# Reviewing an antibody Fv designed against a bacterial cupin

The target was a cupin, a β-barrel protein from Thioflexithrix psekupsensis; the sequence used may be just one domain of it.

Target sequence: MLLVKGNLFDTPSIPSASEHFEVLLQESGGQIERIISHHYASPPDFWYDSPQSEWVVLLRGQAALEFTDNTNTETILLNSGDYCRIAPRQRHRIAWTAENTLWLAVHFAESSPCD

Starting Fv: VH: QVQLQESGAELVRPGASVKLSCKASGYTFTSYYINWVKQRPGQGLEWIGNINPKNGKTNYNQKFKDKATLTVDKSSNTAYIQLSSPTSEDSAVYYCTRLSNYILYWGQGTTLTVSA VL: DIQLTQSPALMSASPGEKVTMTCSASSSVRVLYWYQQKPRSSPKPWIYLGSRLQSGVPARFSGSGSGTSYSLTISSMEAEDAATYYCQQLGRYYWTFGGGTKLELK

Computed backbone of the complex, before any changes:
């Protein structure tokens, strides 16, 4: 049988300074994942980028994301209900998260005719 | 081009303090942490710690906190690892490495031999 | 501390065989790397972020997995692939390495 219903707020406990990731949906052209972060930050000097755009919403907790273009770094604070779009190839990292922070991330393929 | 040039092989007696170097070029030295990694002959890799060259702040693996001291010299773009009271357990290859975004750059390694 | 366990510790493969090795984490990790190391050489970054091949790595290599379970696969063994492979995680406070899988040519 296939799971047809779930609840994003039904979350496992995780260790401090860690994250937990679960892919909720994987289709051609996109992915939806749930992320739980507990007093987390990206490793020093680590920046992530992706050829795909991402839309992320913070459902519980608080976090700060950093964005850079190698000249300027901008920090964006997210509270519950806040979302942001991360452009393709936009370098970003997690500066910090609060305890028990819950995210929903949606990844899109940009301008790809197929997957 | 990013380069991490490590010092040459060292042979020391037990207890004789030793300092290994990692000279950086091809990037702004103070903008990135330098990490140090140990590998004993025929063994896996162990992270020793890192140092922020901008302000000298360090983070150590607890296993190495009383063994290793990480320092930098900003004027020569060089990072150092000093090993106190070396024993045969400290005989290993020591690597320096630097992370940029998600890409790691490694030095070629320095072999330290501690012999009686 | 996150522990990484690699399996198997030692394996052999003939040319043309498919090879799969694993790296298991004691808790969920997102920043996981693979290295290839040959004797008398430094570890060479091989796969970043679980699945992104380093420039110059042959297309027969792939990485997969997420969370606590990651794999490195060689679709068709070649003699030059005999090496020791390490996984590594980058966490907020420390790096951790797996114990390695030594891959020998049969």
């Amino acid at each position: 049988m296939l799971l047809v219903k779930g609840n994003l707020f039904d979350t496992p406990s995780i260790p401090s300074a860690s994250e937990h990731f679960e892919v909720l949906l994987q289709e051609s052209g996109g992915q939806i994942e749930r992320i739980i972060s507990h007093h987390y930050a990206s490793p020093p000097d680590f920046w992530y980028d992706s050829p795909q755009s991402e839309w992320v919403v913070l459902l519980r907790g608080q976090a700060a994301l950093e964005f850079t273009d190698n000249t300027n770094t901008e920090t964006i604070l997210l509270n519950s209900g806040d979302y942001c779009r991360i452009a393709p190839r936009q370098r970003h990292r997690i500066a910090w998260t609060a305890e028990n922070t819950l995210w929903l991330a949606v990844h899109f393929a940009e301008s790809s005719p197929c997957d | 081009q990013v380069q991490l040039q490590e010092s040459g092989a060292e042979l020391v007696r037990p207890g004789a303090s030793v300092k290994l170097s990692c000279k950086a070029s091809g990037y702004t030295f103070t903008s990135y942490y330098i990490n140090w990694v140990k590998q004993r002959p025929g063994q896996g890799l162990e992270w020793i710690g890192n140092i922020n060259p901008k302000n000298g702040k360090t983070n150590y693996n607890q296993k190495f906190k009383d063994k290793a001291t990480l320092t930098v010299d900003k004027s020569s773009n060089t990072a150092y690892i000093q090993l106190s009271s070396p024993t045969s357990e400290d005989s290993a290859v020591y690597y320096c490495t630097r992370l940029s975004n998600y890409i790691l750059y490694w030095g070629q390694g320095t072999t330290l031999t501690v012999s009686a | 501390d996150i522990q990484l366990t690699q399996s198997p510790a030692l394996m052999s493969a003939s040319p043309g065989e498919k090879v799969t090795m694993t790296c298991s984490a004691s808790s969920s990790v997102r920043v996981l790397y693979w290295y290839q190391q040959k004797p008398r050489s430094s570890p060479k970054p091989w796969i970043y972020l679980g699945s992104r091949l380093q420039s110059g790595v042959p297309a027969r290599f792939s990485g997969s997995g997420s969370g606590t379970s990651y794999s490195l696969t060689i679709s068709s063994m070649e003699a030059e692939d005999a090496a020791t492979y390490y996984c590594q995680q980058l966490g907020r406070y420390y790096w951790t390495f797996g114990g390695g899988t030594k891959l020998e040519l049969k």

The site centred on the target loop from Tyr40 to Pro51, flanked by strand residues including Ala17, His20, Phe21 and Glu33. H: and L: mark the binder's heavy and light chains, each numbered sequentially, and unprefixed residues belong to the target. Nothing was tested at the bench: all structures and effects on binding are model predictions. Each round was compared with the parent sequence, the best design up to that point.

## Round 1: H:Y33Q/L:L90F

H:Y33Q/L:L90F was expected to reduce affinity sharply. In the parent sequence, H:Tyr33 of CDR-H1 lay against Pro44 and hydrogen-bonded through its backbone to Asp45, while L:Leu90 of CDR-L3 rested on Pro43. The variant could not be placed reliably on the target, so neither mutation could be singled out.

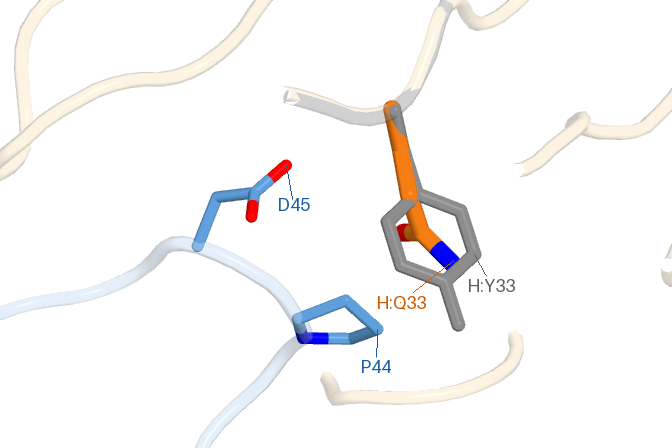
H:Y33Q near Pro44 and Asp45, overlaid on the parent's pose, with the old side chain gray, the new one orange and target residues blue. Throughout, dashed lines are the polar contacts of just the one model drawn; the discussion ignores those that don't recur across predictions.

## Round 2: H:Y102T/H:L104I

With H:Y102T/H:L104I, both in CDR-H3, affinity was expected to rise, and the pair was carried forward. The smaller H:Thr102 still touched Phe46, and H:104 had no stable target contact before or after. Elsewhere, L:Ser27 reached Pro15, L:Ser28 hydrogen-bonded to the Phe21 backbone and L:Arg30 met Tyr48, although L:Arg52 lost its salt bridge to Asp49. A trimmer CDR-H3 may have let the light chain settle closer.

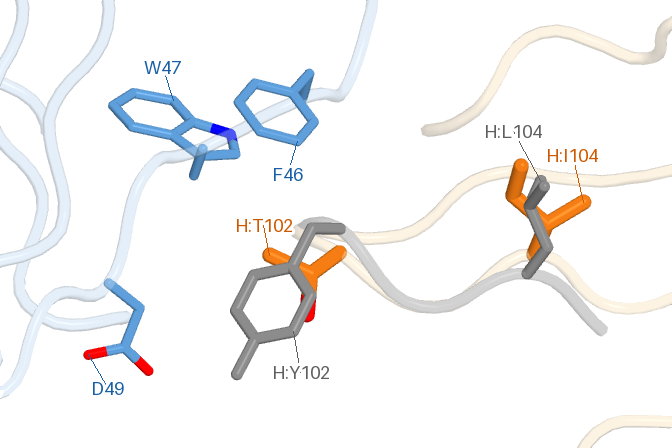
H:Y102T and H:L104I with Phe46, Trp47 and Asp49.

## Round 3: H:N101D/L:R30K

A large reduction in affinity was expected from H:N101D/L:R30K. In CDR-H3, H:Asp101 kept the backbone pairing with Asp45 and Trp47 and formed a salt bridge with Arg91. In CDR-L1, L:Lys30 retained Phe21 and the Glu33 salt bridge but lost Tyr48. Lysine lacks arginine's flat guanidinium group, which suits aromatic neighbours, and the new carboxylate may have been costly to desolvate.

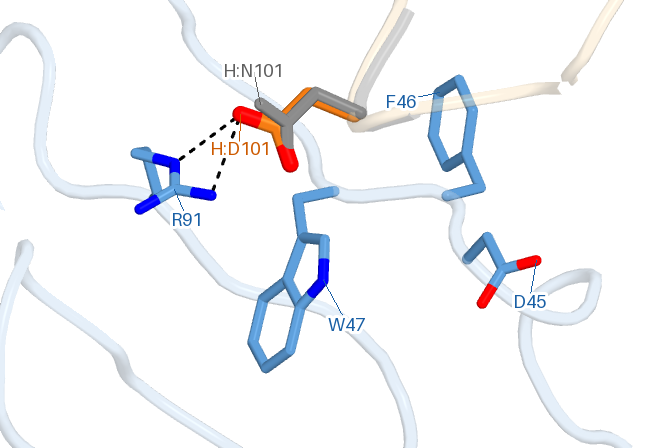
H:N101D among Asp45, Phe46, Trp47 and Arg91.

## Round 4: H:Y33L/L:R30Q

H:Y33L/L:R30Q was expected to weaken affinity greatly. H:Leu33 preserved the tyrosine's contacts. Neutral L:Gln30, however, left Phe21, Tyr48 and Glu33 for Ser18, Glu19 and Tyr40, and the neighbouring serines lost their hold on Pro15, His20 and Phe21. New hydrogen bonds to the Glu19 backbone apparently did not compensate, suggesting that the arginine had anchored CDR-L1.

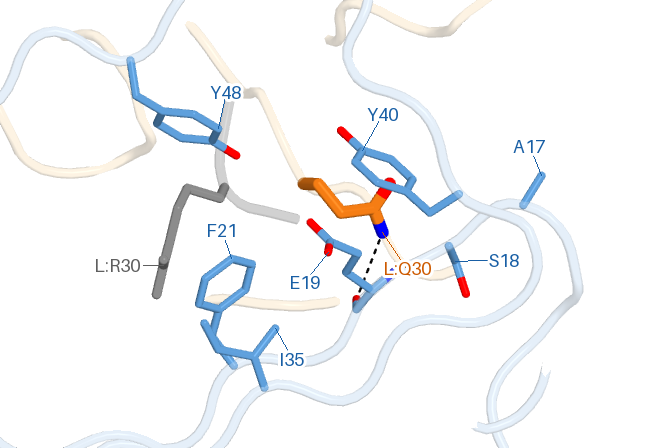
L:R30Q with Ala17, Ser18, Glu19, Phe21, Ile35, Tyr40 and Tyr48.

## Round 5: H:T102G/L:L49F

Expected affinity fell steeply with H:T102G/L:L49F. H:Thr102 had touched Phe46, and L:Leu49 of CDR-L2 had contacted Phe46 and Tyr48. No dependable binding arrangement emerged for the variant. Removing a side chain beside Phe46 while enlarging another could have spoiled the fit around that ring.

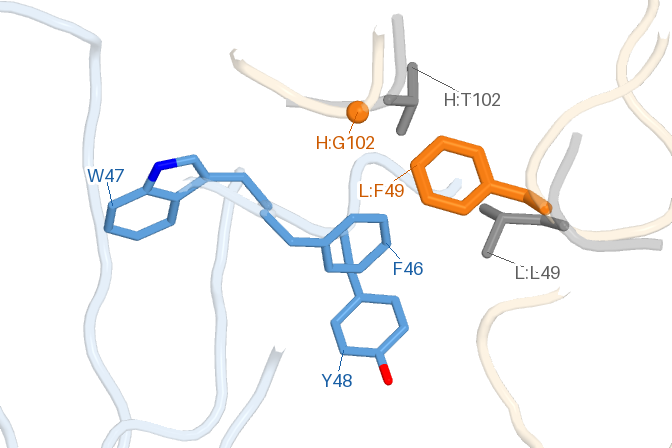
L:L49F and H:T102G around Phe46, Trp47 and Tyr48.

## Round 6: H:N101W/L:V29N

For H:N101W/L:V29N, the expectation was much lower affinity. H:Trp101 maintained the backbone pairing and extended to Thr68 and Asn70. L:Val29 had only grazed Phe21, whereas L:Asn29 lay against Tyr40. L:Ser28 traded His20 and Phe21 for Glu19, and L:Arg92 lost its hydrogen bond to the His39 backbone. The displacement of CDR-L1 resembled round 4 and may have outweighed the tryptophan's added surface.

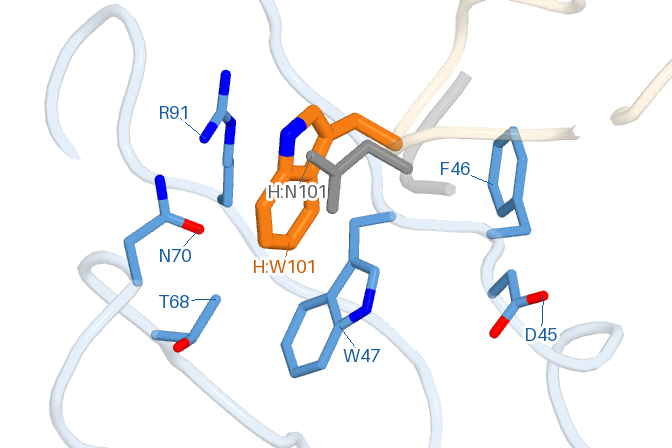
H:N101W with Asp45, Phe46, Trp47, Thr68, Asn70 and Arg91.

## Round 7: H:Y33R/L:L49I

H:Y33R/L:L49I was expected to reduce affinity. H:Arg33 kept the tyrosine's contacts and added packing and a salt bridge with Asp45. L:Ile49 held Phe46 but lost Tyr48, which L:Val31 picked up. Isoleucine branches nearer the backbone than leucine and may have fitted this aromatic pair less well.

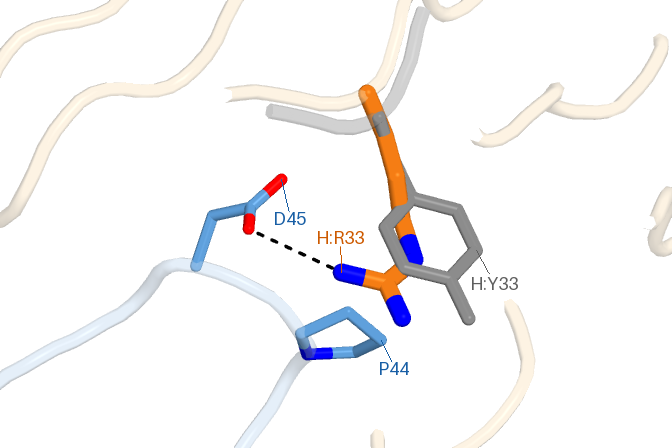
H:Y33R beside Pro44 and Asp45.

## Round 8: H:L99F/L:L90F

Affinity was expected to drop substantially under H:L99F/L:L90F. Like the leucines they replaced, H:Phe99 of CDR-H3 contacted Asp45 and Phe46, and L:Phe90 contacted Pro43. The unchanged partners left the result unexplained, though the rigid rings may have crowded the loop.

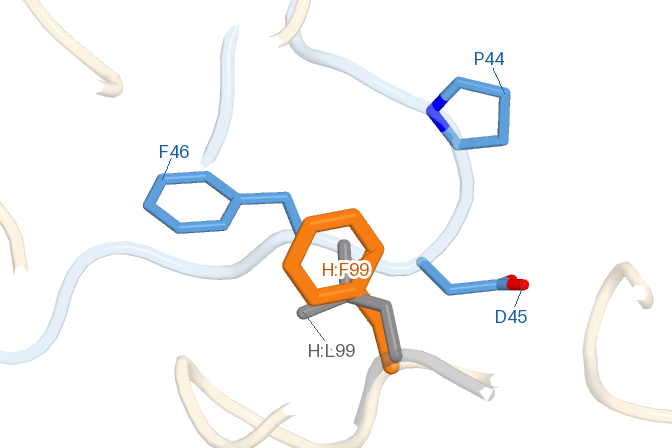
H:L99F next to Pro44, Asp45 and Phe46.

## Round 9: H:T102V/L:V31I

H:T102V/L:V31I was expected to leave affinity essentially unchanged, and the parent sequence was retained. H:Val102, similar in shape to threonine, still touched Phe46, hinting that the hydroxyl was dispensable. In CDR-L1, L:Ile31 kept Pro43 and Phe46 and also reached Tyr48, without evident benefit.

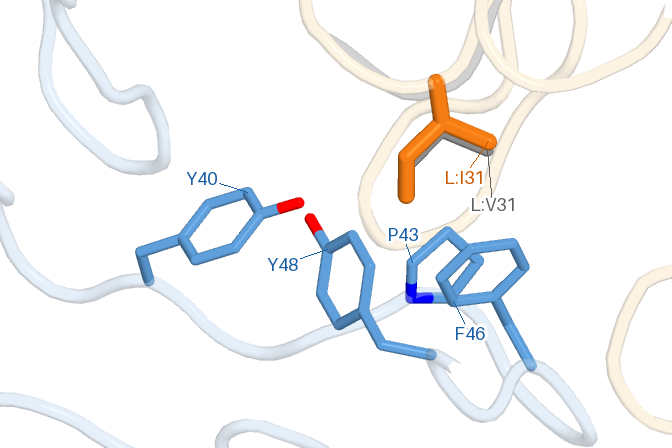
L:V31I among Tyr40, Pro43, Phe46 and Tyr48.

## Round 10: L:L49A/L:L90F

A severe loss of affinity was expected for L:L49A/L:L90F. The model found no trustworthy placement. Alanine removed most of the side chain that had covered Phe46 and Tyr48, but the phenylalanine replacing L:Leu90 at Pro43 had also appeared in rounds 1 and 8, so either could have been responsible.

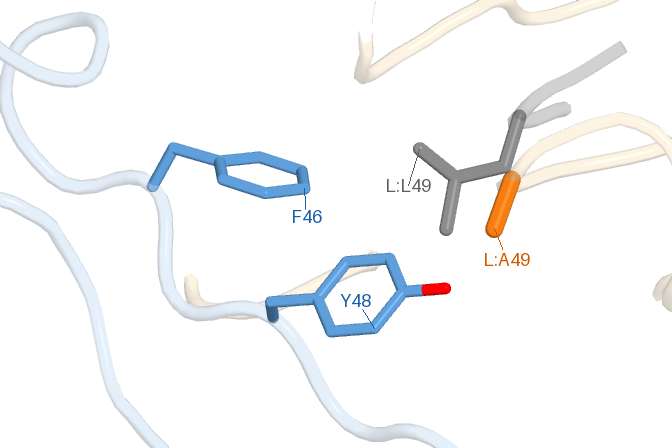
L:L49A near Phe46 and Tyr48.

## Round 11: L:S27D/L:V31S

L:S27D/L:V31S, both in CDR-L1, was expected to reduce affinity considerably. L:Asp27 exchanged the Pro15 contact for a hydrogen bond to His20. L:Ser31 kept Phe46 but lost Pro43, and L:Arg92 came away from Tyr40. A small polar side chain was probably a poor match for the hydrophobic surface that valine, or isoleucine, had covered.

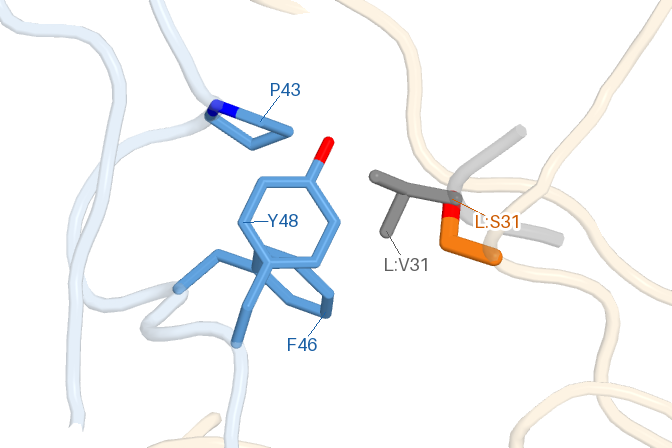
L:V31S with Pro43, Phe46 and Tyr48.

## Round 12: L:Q54M/L:R92P

Enhanced affinity was expected from L:Q54M/L:R92P, which became the parent sequence. L:54, in CDR-L2, made no lasting target contact as either residue. L:Pro92 remained against Tyr40 and Ala41 while giving up the arginine's hydrogen bond to the His39 backbone. The contacts did not account for the gain; proline may have stiffened CDR-L3 in a suitable shape.

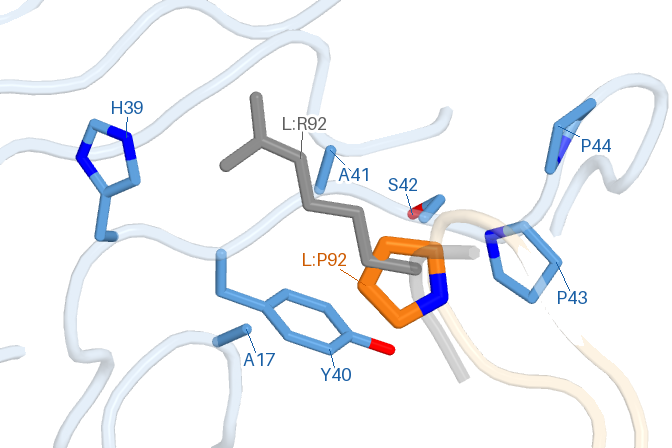
L:R92P with Ala17 and the stretch from His39 to Pro44.

## Round 13: H:L99F/L:Y33W

H:L99F/L:Y33W brought a large expected reduction in affinity. H:Phe99 still met Asp45 and Phe46, and L:Trp33 of CDR-L1 touched Phe46 as the tyrosine had. However, H:Asn101 lost its backbone hydrogen bond to Trp47, H:Thr102 lost Phe46 and L:Leu49 lost Tyr48. The added bulk plausibly pushed the target loop out of its seat.

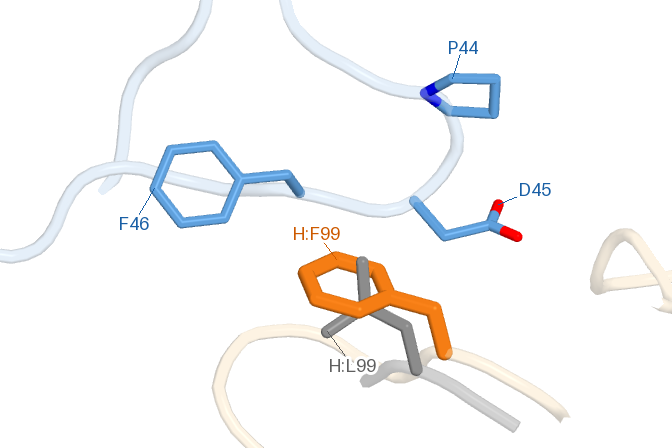
H:L99F alongside Pro44, Asp45 and Phe46.

## Round 14: L:V29Y/L:Y33V

With L:V29Y/L:Y33V, affinity was expected to be far lower. L:Tyr29 reached Ala17, Ser18 and Tyr40 and hydrogen-bonded to the Ala17 backbone, but L:Val33 no longer touched Phe46. The H:Asn101 bond to Trp47 disappeared again, as did the L:Pro92 contact with Ala41. Together with round 13, this suggested that tyrosine was well sized for L:33.

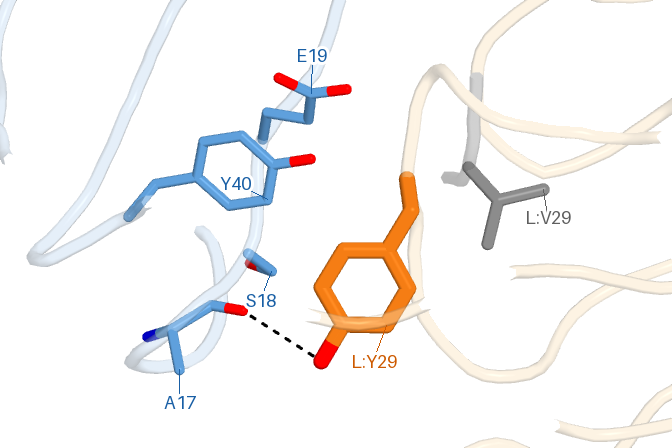
L:V29Y near Ala17, Ser18, Glu19 and Tyr40.

## Round 15: H:Y33R/H:S100K

H:Y33R/H:S100K was expected to enhance affinity and was adopted. H:Arg33 preserved the Pro44 contact and backbone hydrogen bond to Asp45, without the salt bridge seen in round 7. In CDR-H3, H:Lys100 only brushed Asp45, as serine had, while L:Arg52 gained packing and a hydrogen bond with Ser50. Extra positive charge may have suited the acidic loop. Since H:Y33R also featured in round 7's decline, its effect could not be separated from its partners'.

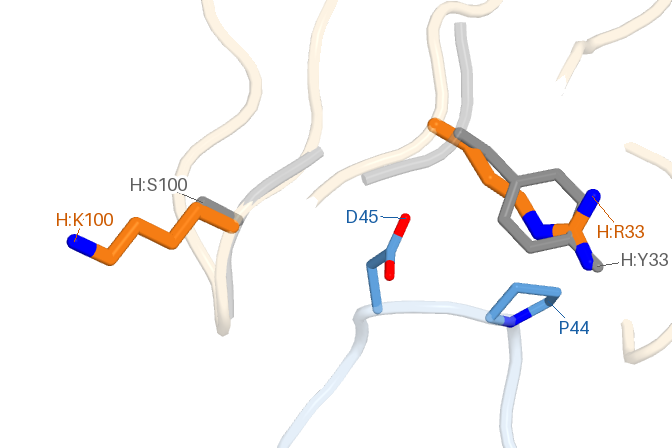
H:Y33R and H:S100K beside Pro44 and Asp45.

## Round 16: L:R30K/L:Y48R

Reduced affinity was expected for L:R30K/L:Y48R. As in round 3, L:Lys30 kept Phe21 and Glu33 but lost Tyr48. The framework residue L:Tyr48 had skimmed Asp49, whereas L:Arg48 made no stable contact. L:Tyr33 also lost Phe46, L:Leu49 lost Tyr48 and L:Arg52 lost its Ser50 hydrogen bond, suggesting looser packing around the aromatic pair.

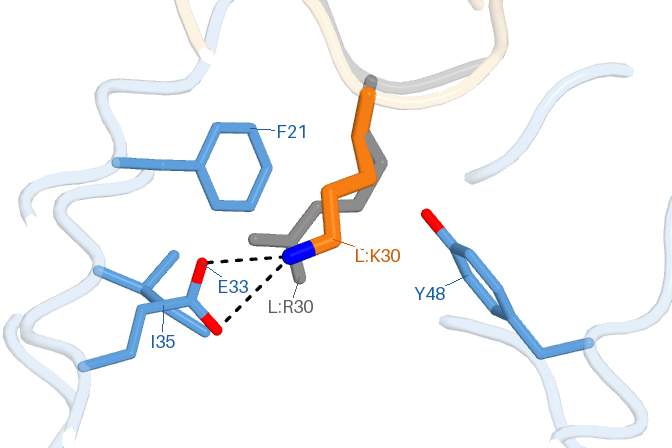
L:R30K with Phe21, Glu33, Ile35 and Tyr48.

## The resulting design

The best design came from round 15 and carried H:Y33R/H:S100K/H:Y102T/H:L104I/L:Q54M/L:R92P. Its affinity was expected to be far higher than the starting Fv's. Its interface was modelled with confidence and again included the salt bridge between L:Arg52 and Asp49.

Final Fv: VH: QVQLQESGAELVRPGASVKLSCKASGYTFTSYRINWVKQRPGQGLEWIGNINPKNGKTNYNQKFKDKATLTVDKSSNTAYIQLSSPTSEDSAVYYCTRLKNTIIYWGQGTTLTVSA VL: DIQLTQSPALMSASPGEKVTMTCSASSSVRVLYWYQQKPRSSPKPWIYLGSRLMSGVPARFSGSGSGTSYSLTISSMEAEDAATYYCQQLGPYYWTFGGGTKLELK

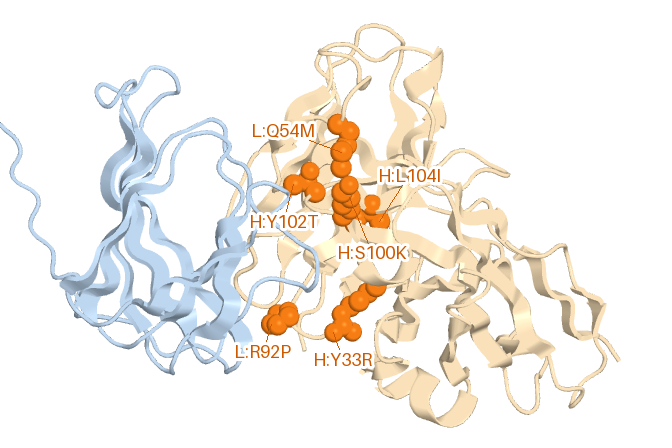
The final complex, with the target pale blue, the binder pale orange and side chains that differ from the start as orange spheres.

## What the target asked of a binder

Because mutations came in pairs, preferences at individual positions remained inferences. The predictions favored a snug, largely hydrophobic cradle for Pro43, Phe46 and Tyr48: leucine at H:99, L:49 and L:90, tyrosine at L:33, valine or isoleucine at L:31, and threonine or valine at H:102.

Around that core, they favored asparagine at H:101, pairing its backbone with Asp45 and Trp47, and arginine at L:30, spanning Phe21, Tyr48 and Glu33. Basic residues at H:33, H:100 and L:52 suited the acidic loop in the best design, with proline at L:92 against Tyr40 and Ala41.

The predictions argued against larger aromatic rings in the cradle, against shrinking its side chains to glycine, alanine or serine, and against replacing L:Arg30 or L:Val29. New salt bridges or peripheral contacts did not rescue variants that loosened the hold on the central loop or displaced CDR-L1.